Student: Which surface of the target does this minibinder cover?

Tutor: A patch of strands and adjoining loops on mouse TRAF-interacting protein with FHA domain-containing protein B. Every structure here is modelled, and every effect on binding is computed rather than measured.

Student: The target sequence is: MERPLTVLQVSLYHPTQGPVAFAHVPQQLQHDASRLLVGRGQNTHLQLQLPQLSRYHLSLEPYLEKGSSLLAFCLKVLTRKSCVWVNGLPLRYLEQVPLGTINRISFSGIQMLVRKEGGASLETFVCYFHLSPSPLIYRPKAQETDE

The three-helix binder starts as: MEEYKKLLEFFKGMSPKEAKENIGAQLAMLIIRYRNAKKSGSEEDKERYKRLLKMFEKALELFEKREKQ

Structure prediction before any mutation:
Amino acid sequence: MERPLTVLQVSLYHPTQGPVAFAHVPQQLQHDASRLLVGRGQNTHLQLQLPQLSRYHLSLEPYLEKGSSLLAFCLKVLTRKSCVWVNGLPLRYLEQVPLGTINRISFSGIQMLVRKEGGASLETFVCYFHLSPSPLIYRPKAQETDE
Amino acid sequence: MEEYKKLLEFFKGMSPKEAKENIGAQLAMLIIRYRNAKKSGSEEDKERYKRLLKMFEKALELFEKREKQ
């Protein structure tokens, strides 16, 4: 029996620039168990079209936790320009944090929710991308507070 | 204090139990990073991790109180 694929459900939101920012976001992406690059650059796996993003802004990095037969993920900050917020923790360049089941991530006005689901695959995973019509993280007047 | 308000935005809409679980995981990591910064980190790193640890401890107390209500 084939192992079910490890799944990341990824929701994306931007209060004003979503149609432009997310124009190149696919509906799904199957990826080997290497890092998944996120940024403005054409060579990223999740390309986001905002000028304030670095070409390589952050990565989602799979790893095998000790004693586990399941993929785990961490987020690593690749940008020098600004913080990336993960579940309320502000991360700076080269810092990383393990991801849990549900992760609320904020960077450069983008809100990203990453939910880990699914199976036990170790060599591949699949991302499903969803564009949210509403905020994923509460913000009074979110357009005025993200820079 | 603005950092603390931004931190709390990430837990809006979570149950107190879910928020506590998430905050606890971050605290466990921050305790290790602060300990390492005290041994071999810069003064900037020590101060940063100390501040973050205090913020998450404050957040944990808040959600523990909400869970009892």
């Amino acid at each position: 029996m084939e192992r079910p694929l490890t799944v990341l459900q990824v929701s994306l939101y931007h209060p004003t620039q979503g149609p432009v920012a997310f124009a190149h976001v696919p509906q799904q992406l199957q990826h080997d168990a290497s890092r998944l690059l996120v940024g403005r650059g054409q060579n990223t796996h999740l390309q986001l079209q905002l000028p304030q993003l670095s070409r390589y802004h952050l990565s989602l990095e799979p790893y095998l936790e000790k004693g586990s037969s399941l993929l785990a993920f961490c987020l690593k900050v690749l940008t020098r320009k600004s913080c990336v917020w993960v579940n309320g923790l502000p991360l700076r360049y080269l810092e990383q944090v393990p991801l849990g089941t549900i992760n609320r991530i904020s960077f450069s006005g983008i809100q990203m929710l990453v939910r880990k689901e699914g199976g036990a695959s170790l060599e591949t995973f699949v991302c499903y991308f969803h564009l949210s019509p509403s905020p994923l993280i509460y913000r009074p007047k979110a357009q005025e507070t993200d820079e | 204090m603005e950092e603390y308000k931004k931190l709390l935005e990430f837990f809006k809409g979570m149950s107190p139990k879910e928020a506590k679980e998430n905050i606890g995981a971050q605290l466990a990591m921050l305790i290790i990073r602060y300990r390492n910064a005290k041994k071999s980190g810069s003064e900037e790193d020590k101060e940063r991790y100390k501040r973050l640890l205090k913020m998450f401890e404050k957040a944990l107390e808040l959600f523990e109180k909400r869970e009892k209500q």

That is our first template, the best design so far, on which each variant is built. What does the replacement Q26L do?

Tutor: Binder Q26, in helix 2, rests against target L89. Leucine is predicted to strengthen binding, so it enters the template. It touches target N87 as well, and probably suits L89 better than a polar amide does.

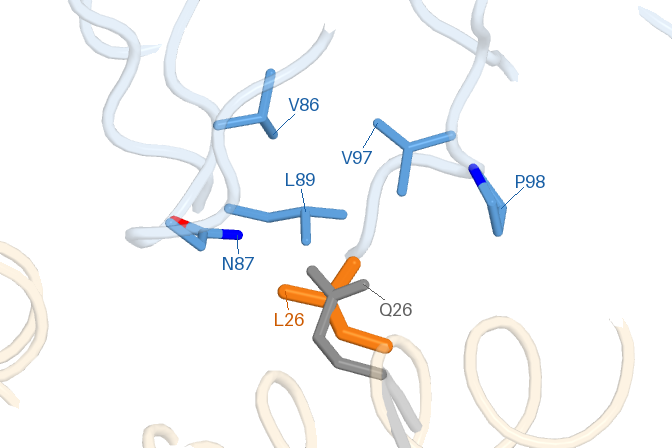
Q26L near target N87 and L89, with the old side chain gray, the new one orange and target residues blue. Only one of the repeated predictions is pictured each time, with dashes for its possible hydrogen bonds; the text follows the consensus of the predictions, so the two can differ.

Student: And A25K, next door?

Tutor: A25 has no steady target contact. Predicted affinity is essentially unchanged, and the template stays. Lysine reaches target G100 and forms a salt bridge with target E65, perhaps too exposed to add much.

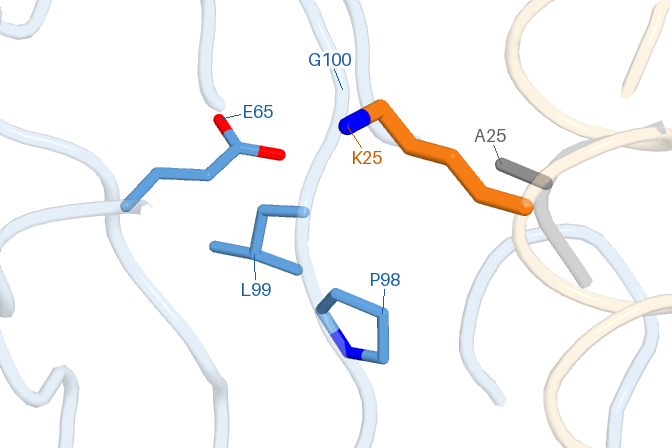
A25K beside target E65 and G100.

Student: What about E9A in helix 1?

Tutor: E9 lies against target Y138. The replacement is predicted to be harmless, but brings no gain and is dropped. Alanine still touches Y138, suggesting that the acidic group is dispensable.

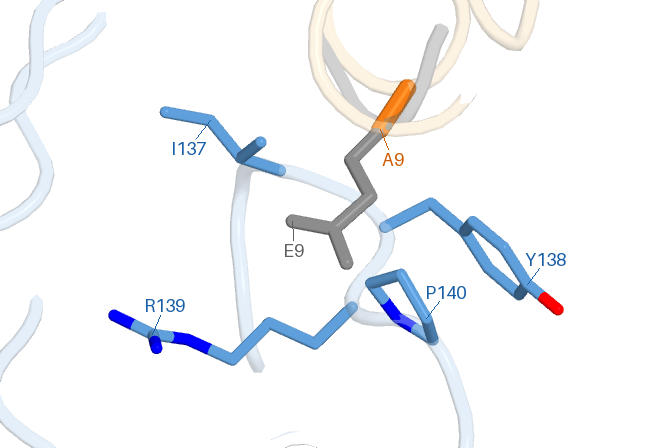
E9A near target Y138 and R139.

Student: Suppose A25K, M29F and R33K come together in helix 2?

Tutor: A25 lacks a partner, M29 touches target V97, and R33 hydrogen-bonds to the backbone of target Q96. This variant is predicted to bind more weakly. K25 and F29 cover more of the target around P98, but K33 only grazes Q96. The lost bond may matter, though its effect is not isolated.

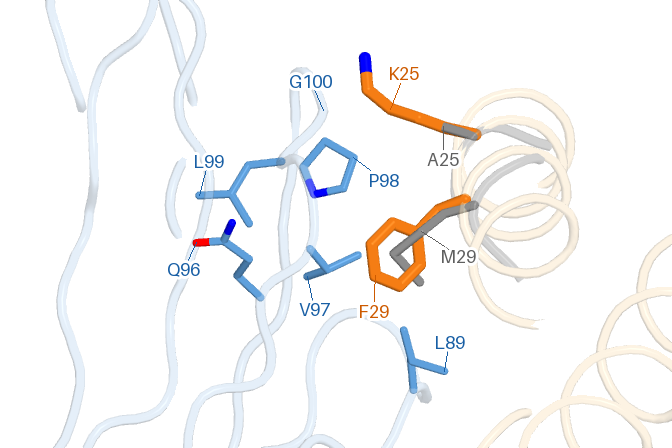
M29F and A25K with target L89 and Q96 through G100.

Student: How about F10A, N22A and R48Y?

Tutor: F10, in helix 1, nestles among target W85, N87, G88, R104, S106 and I137. N22, in helix 2, brushes target N87 and I102. R48, in helix 3, hydrogen-bonds to the target's P90 backbone, forms a salt bridge with its E95 and lies against its like-charged R92. Predicted affinity falls sharply. No reliable binding pose emerges, so there are no new contacts to help divide the blame.

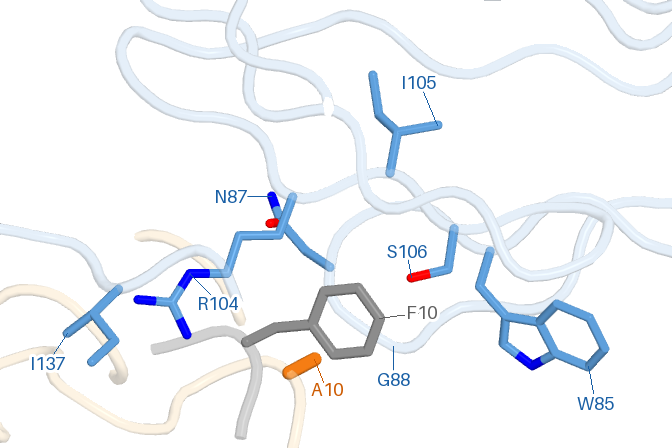
F10A amid target W85, N87 and R104.

Student: And F10N alone?

Tutor: That removes the ring from the patch around target W85, and is expected to reduce affinity. Asparagine touches target N87 and hydrogen-bonds to the G88 backbone, but leaves W85. A polar bond seems a poor substitute for broad aromatic packing.

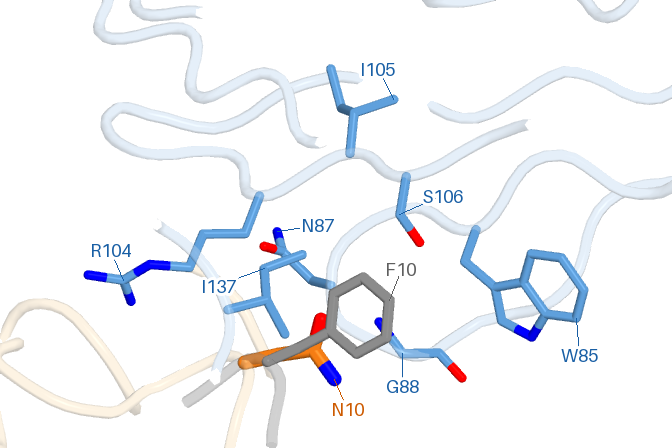
F10N with target W85, N87 and G88.

Student: What does R48Y do alone?

Tutor: It gives up arginine's bonds to target P90 and E95, and is predicted to weaken binding greatly. The binder cannot be placed with confidence, so those bonds may anchor this particular template.

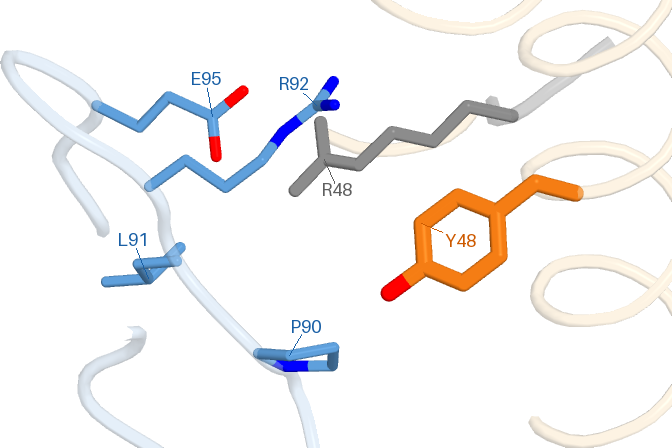
R48Y near target P90, R92 and E95.

Student: What about K12I, in the loop after helix 1?

Tutor: K12 touches target Y138, and its backbone hydrogen-bonds to target R104. Isoleucine is predicted to be very harmful. It keeps both interactions and adds target R139 and P140, so its contacts do not explain the loss.

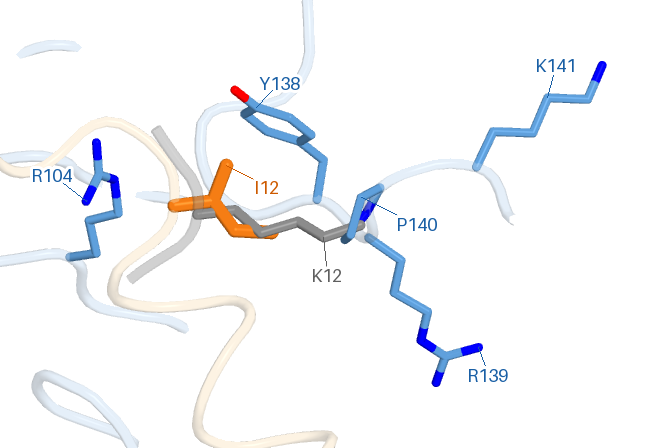
K12I beside target R104, Y138 and P140.

Student: And D45W in helix 3?

Tutor: D45 makes no lasting target contact. Predicted affinity probably falls. Tryptophan reaches target R92 and E95 while binder L52 loses target L89, so the bulk may disturb nearby packing.

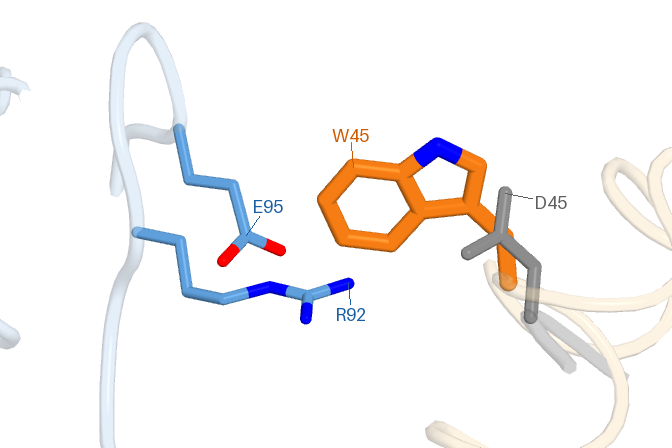
D45W with target R92 and E95.

Student: How does R33L fare?

Tutor: R33 supplies the hydrogen bond to the target's Q96 backbone. The variant is predicted to bind far more weakly. Leucine finds no steady partner; like the lysine variant, this hints that arginine's reach and bonding geometry matter.

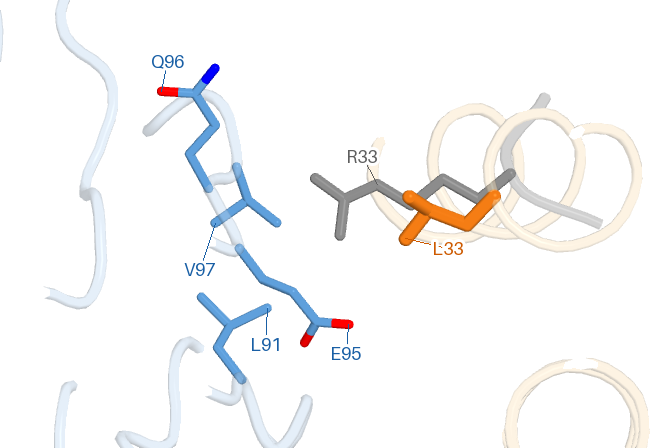
R33L near target E95 and Q96.

Student: And R48Q?

Tutor: Again the arginine facing target P90, R92 and E95 goes. Glutamine is expected to reduce affinity severely, and no dependable pose appears. Shorter and neutral, it presumably cannot take over arginine's role in this template.

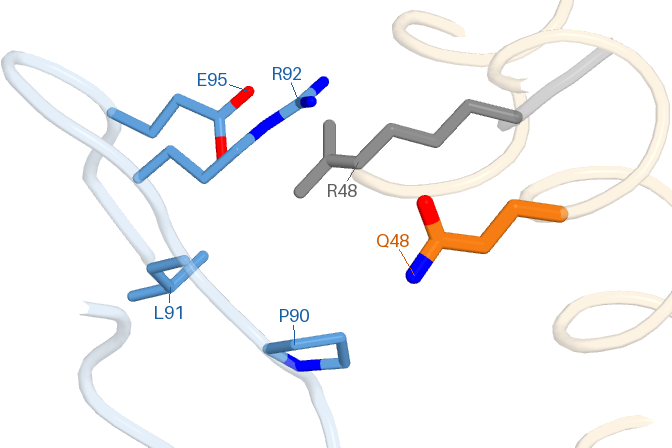
R48Q beside target P90, R92 and E95.

Student: What if A25K, L26S and R48Y are combined?

Tutor: In the template, A25 is unengaged, L26 touches target N87 and L89, and R48 bonds to target P90 and E95. Predicted affinity rises greatly, and all three replacements are carried forward. K25 lies along target P98, L99 and G100, S26 keeps L89, and Y48 rests on R92.

Tyrosine removes a positive charge beside target R92 and offers it an aromatic face. Yet R48Y alone is predicted to be very harmful and A25K neutral, while L26S is never seen alone. The replacements apparently depend on one another, in a way the contacts leave unexplained.

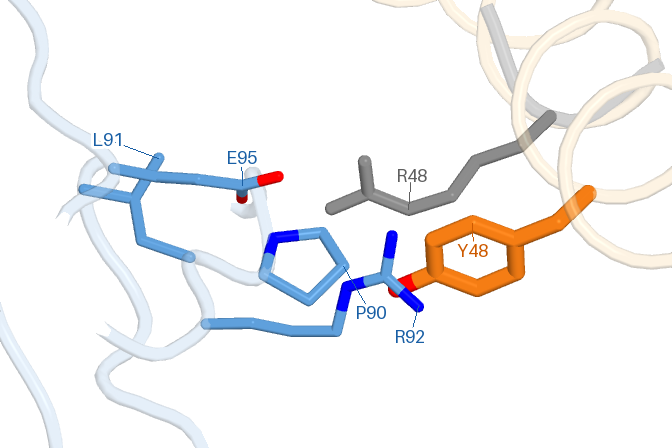
R48Y with target P90, R92 and E95.

Student: On that template, what about F10N, E18W and N22S?

Tutor: F10 sits by target W85, E18 in helix 2 touches target I102, and N22 hydrogen-bonds to target N87 and the I102 backbone. The set is predicted to weaken binding, with some doubt. N10 loses W85, W18 touches target T101 and I102, and S22 keeps only N87. Losing the ring is a plausible cause, given F10N earlier.

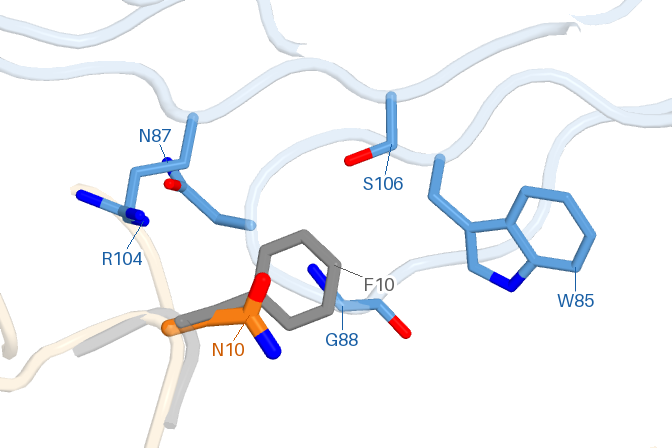
F10N among target W85, N87 and G88.

Student: And F10W?

Tutor: F10 here contacts target W85, N87, G88 and R104. Tryptophan is expected to enhance affinity and joins the template. It keeps those neighbours and adds target S106, so the larger ring likely covers the patch more fully.

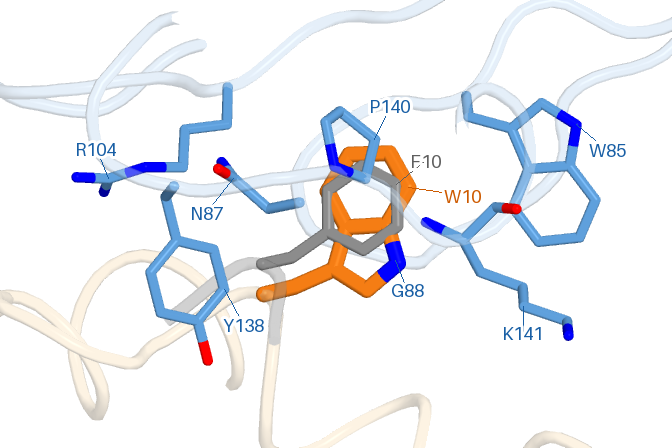
F10W near target W85, N87 and R104.

Student: What does W10L do?

Tutor: W10 spans that patch, from target W85 across to S106. With leucine, predicted affinity falls. The packing disappears, and L10 makes just a backbone hydrogen bond to target Y138. Being hydrophobic is apparently not enough here.

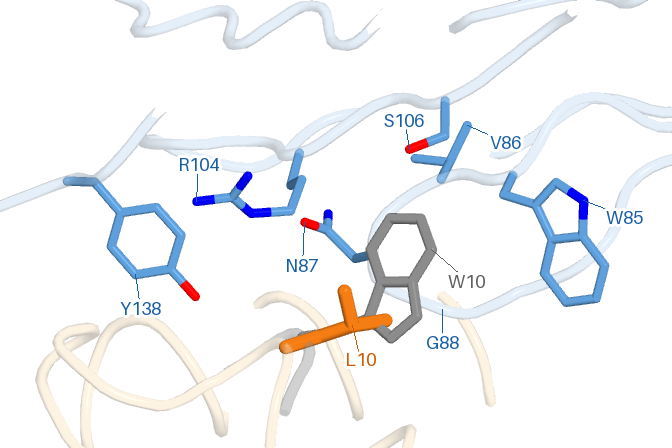
W10L with target W85, R104 and Y138.

Student: And K6E, W10L and K12G together?

Tutor: K6, in helix 1, has no steady partner, W10 covers the target's W85 patch, and K12 touches target Y138. The combination is predicted to be very harmful. E6 stays unengaged, L10 touches only target N87 and R104, and G12 skims target Y138 and P140. Lost packing and a looser loop may both contribute.

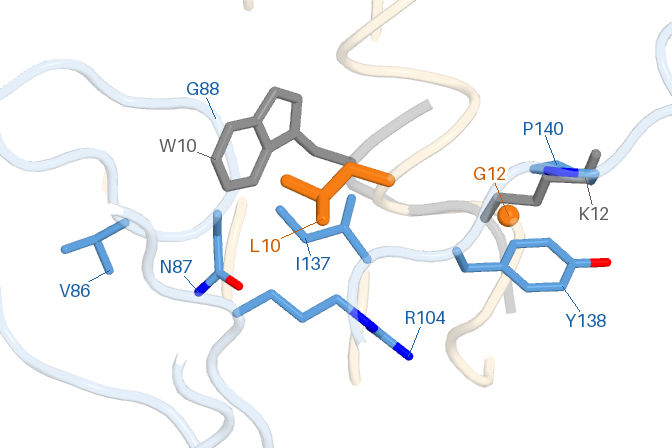
W10L and K12G near target N87, R104 and Y138.

Student: What about E21H in helix 2?

Tutor: E21 touches target G100 and hydrogen-bonds to both the backbone and side chain of target T101. This variant is predicted to bind much more weakly. Histidine holds no steady contact, the pose shifts, and binder M14 and E18 lose target I102. The glutamate probably pins the helix to this loop.

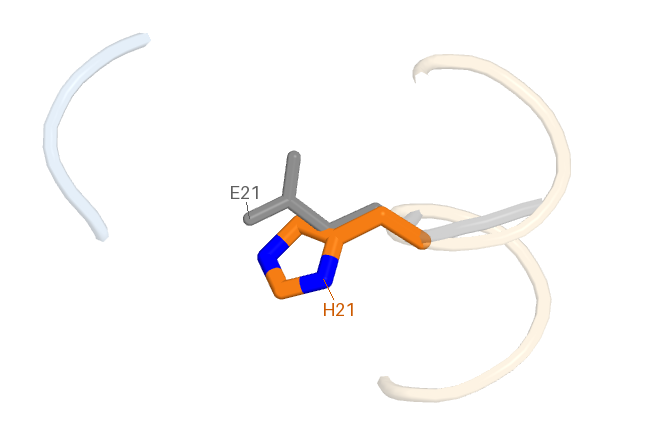
E21H, with the old binder laid onto the new pose and no target residue near enough to draw.

Student: Which design is best overall?

Tutor: The one carrying F10W, A25K, Q26S and R48Y relative to the start. It is predicted to bind far more tightly than the starting design, with a confidently modelled interface. Its sequence is: MEEYKKLLEWFKGMSPKEAKENIGKSLAMLIIRYRNAKKSGSEEDKEYYKRLLKMFEKALELFEKREKQ

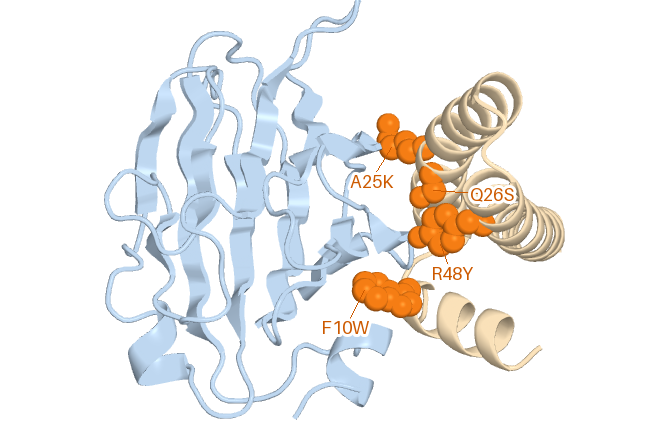
The whole final complex, with the target pale blue, the binder pale orange and side chains that differ from the start as orange spheres.

Student: So what does this target want from a binder?

Tutor: The predictions favor a large aromatic at binder position 10, best of all tryptophan, against target W85, N87, G88 and R104. They favor keeping binder K12 by target Y138, E21 bonded to target T101, and R33 reaching target E95 or Q96. Binder M29, L30, L52 and F56 supply nonpolar packing around target L89 and P90, though none is varied alone.

They also favor K25, S26 and Y48 as a set, with the tyrosine against target R92; without those partners, position 48 prefers arginine. They argue against small or aliphatic residues at 10, isoleucine at 12, histidine at 21, leucine at 33 and probably tryptophan at 45.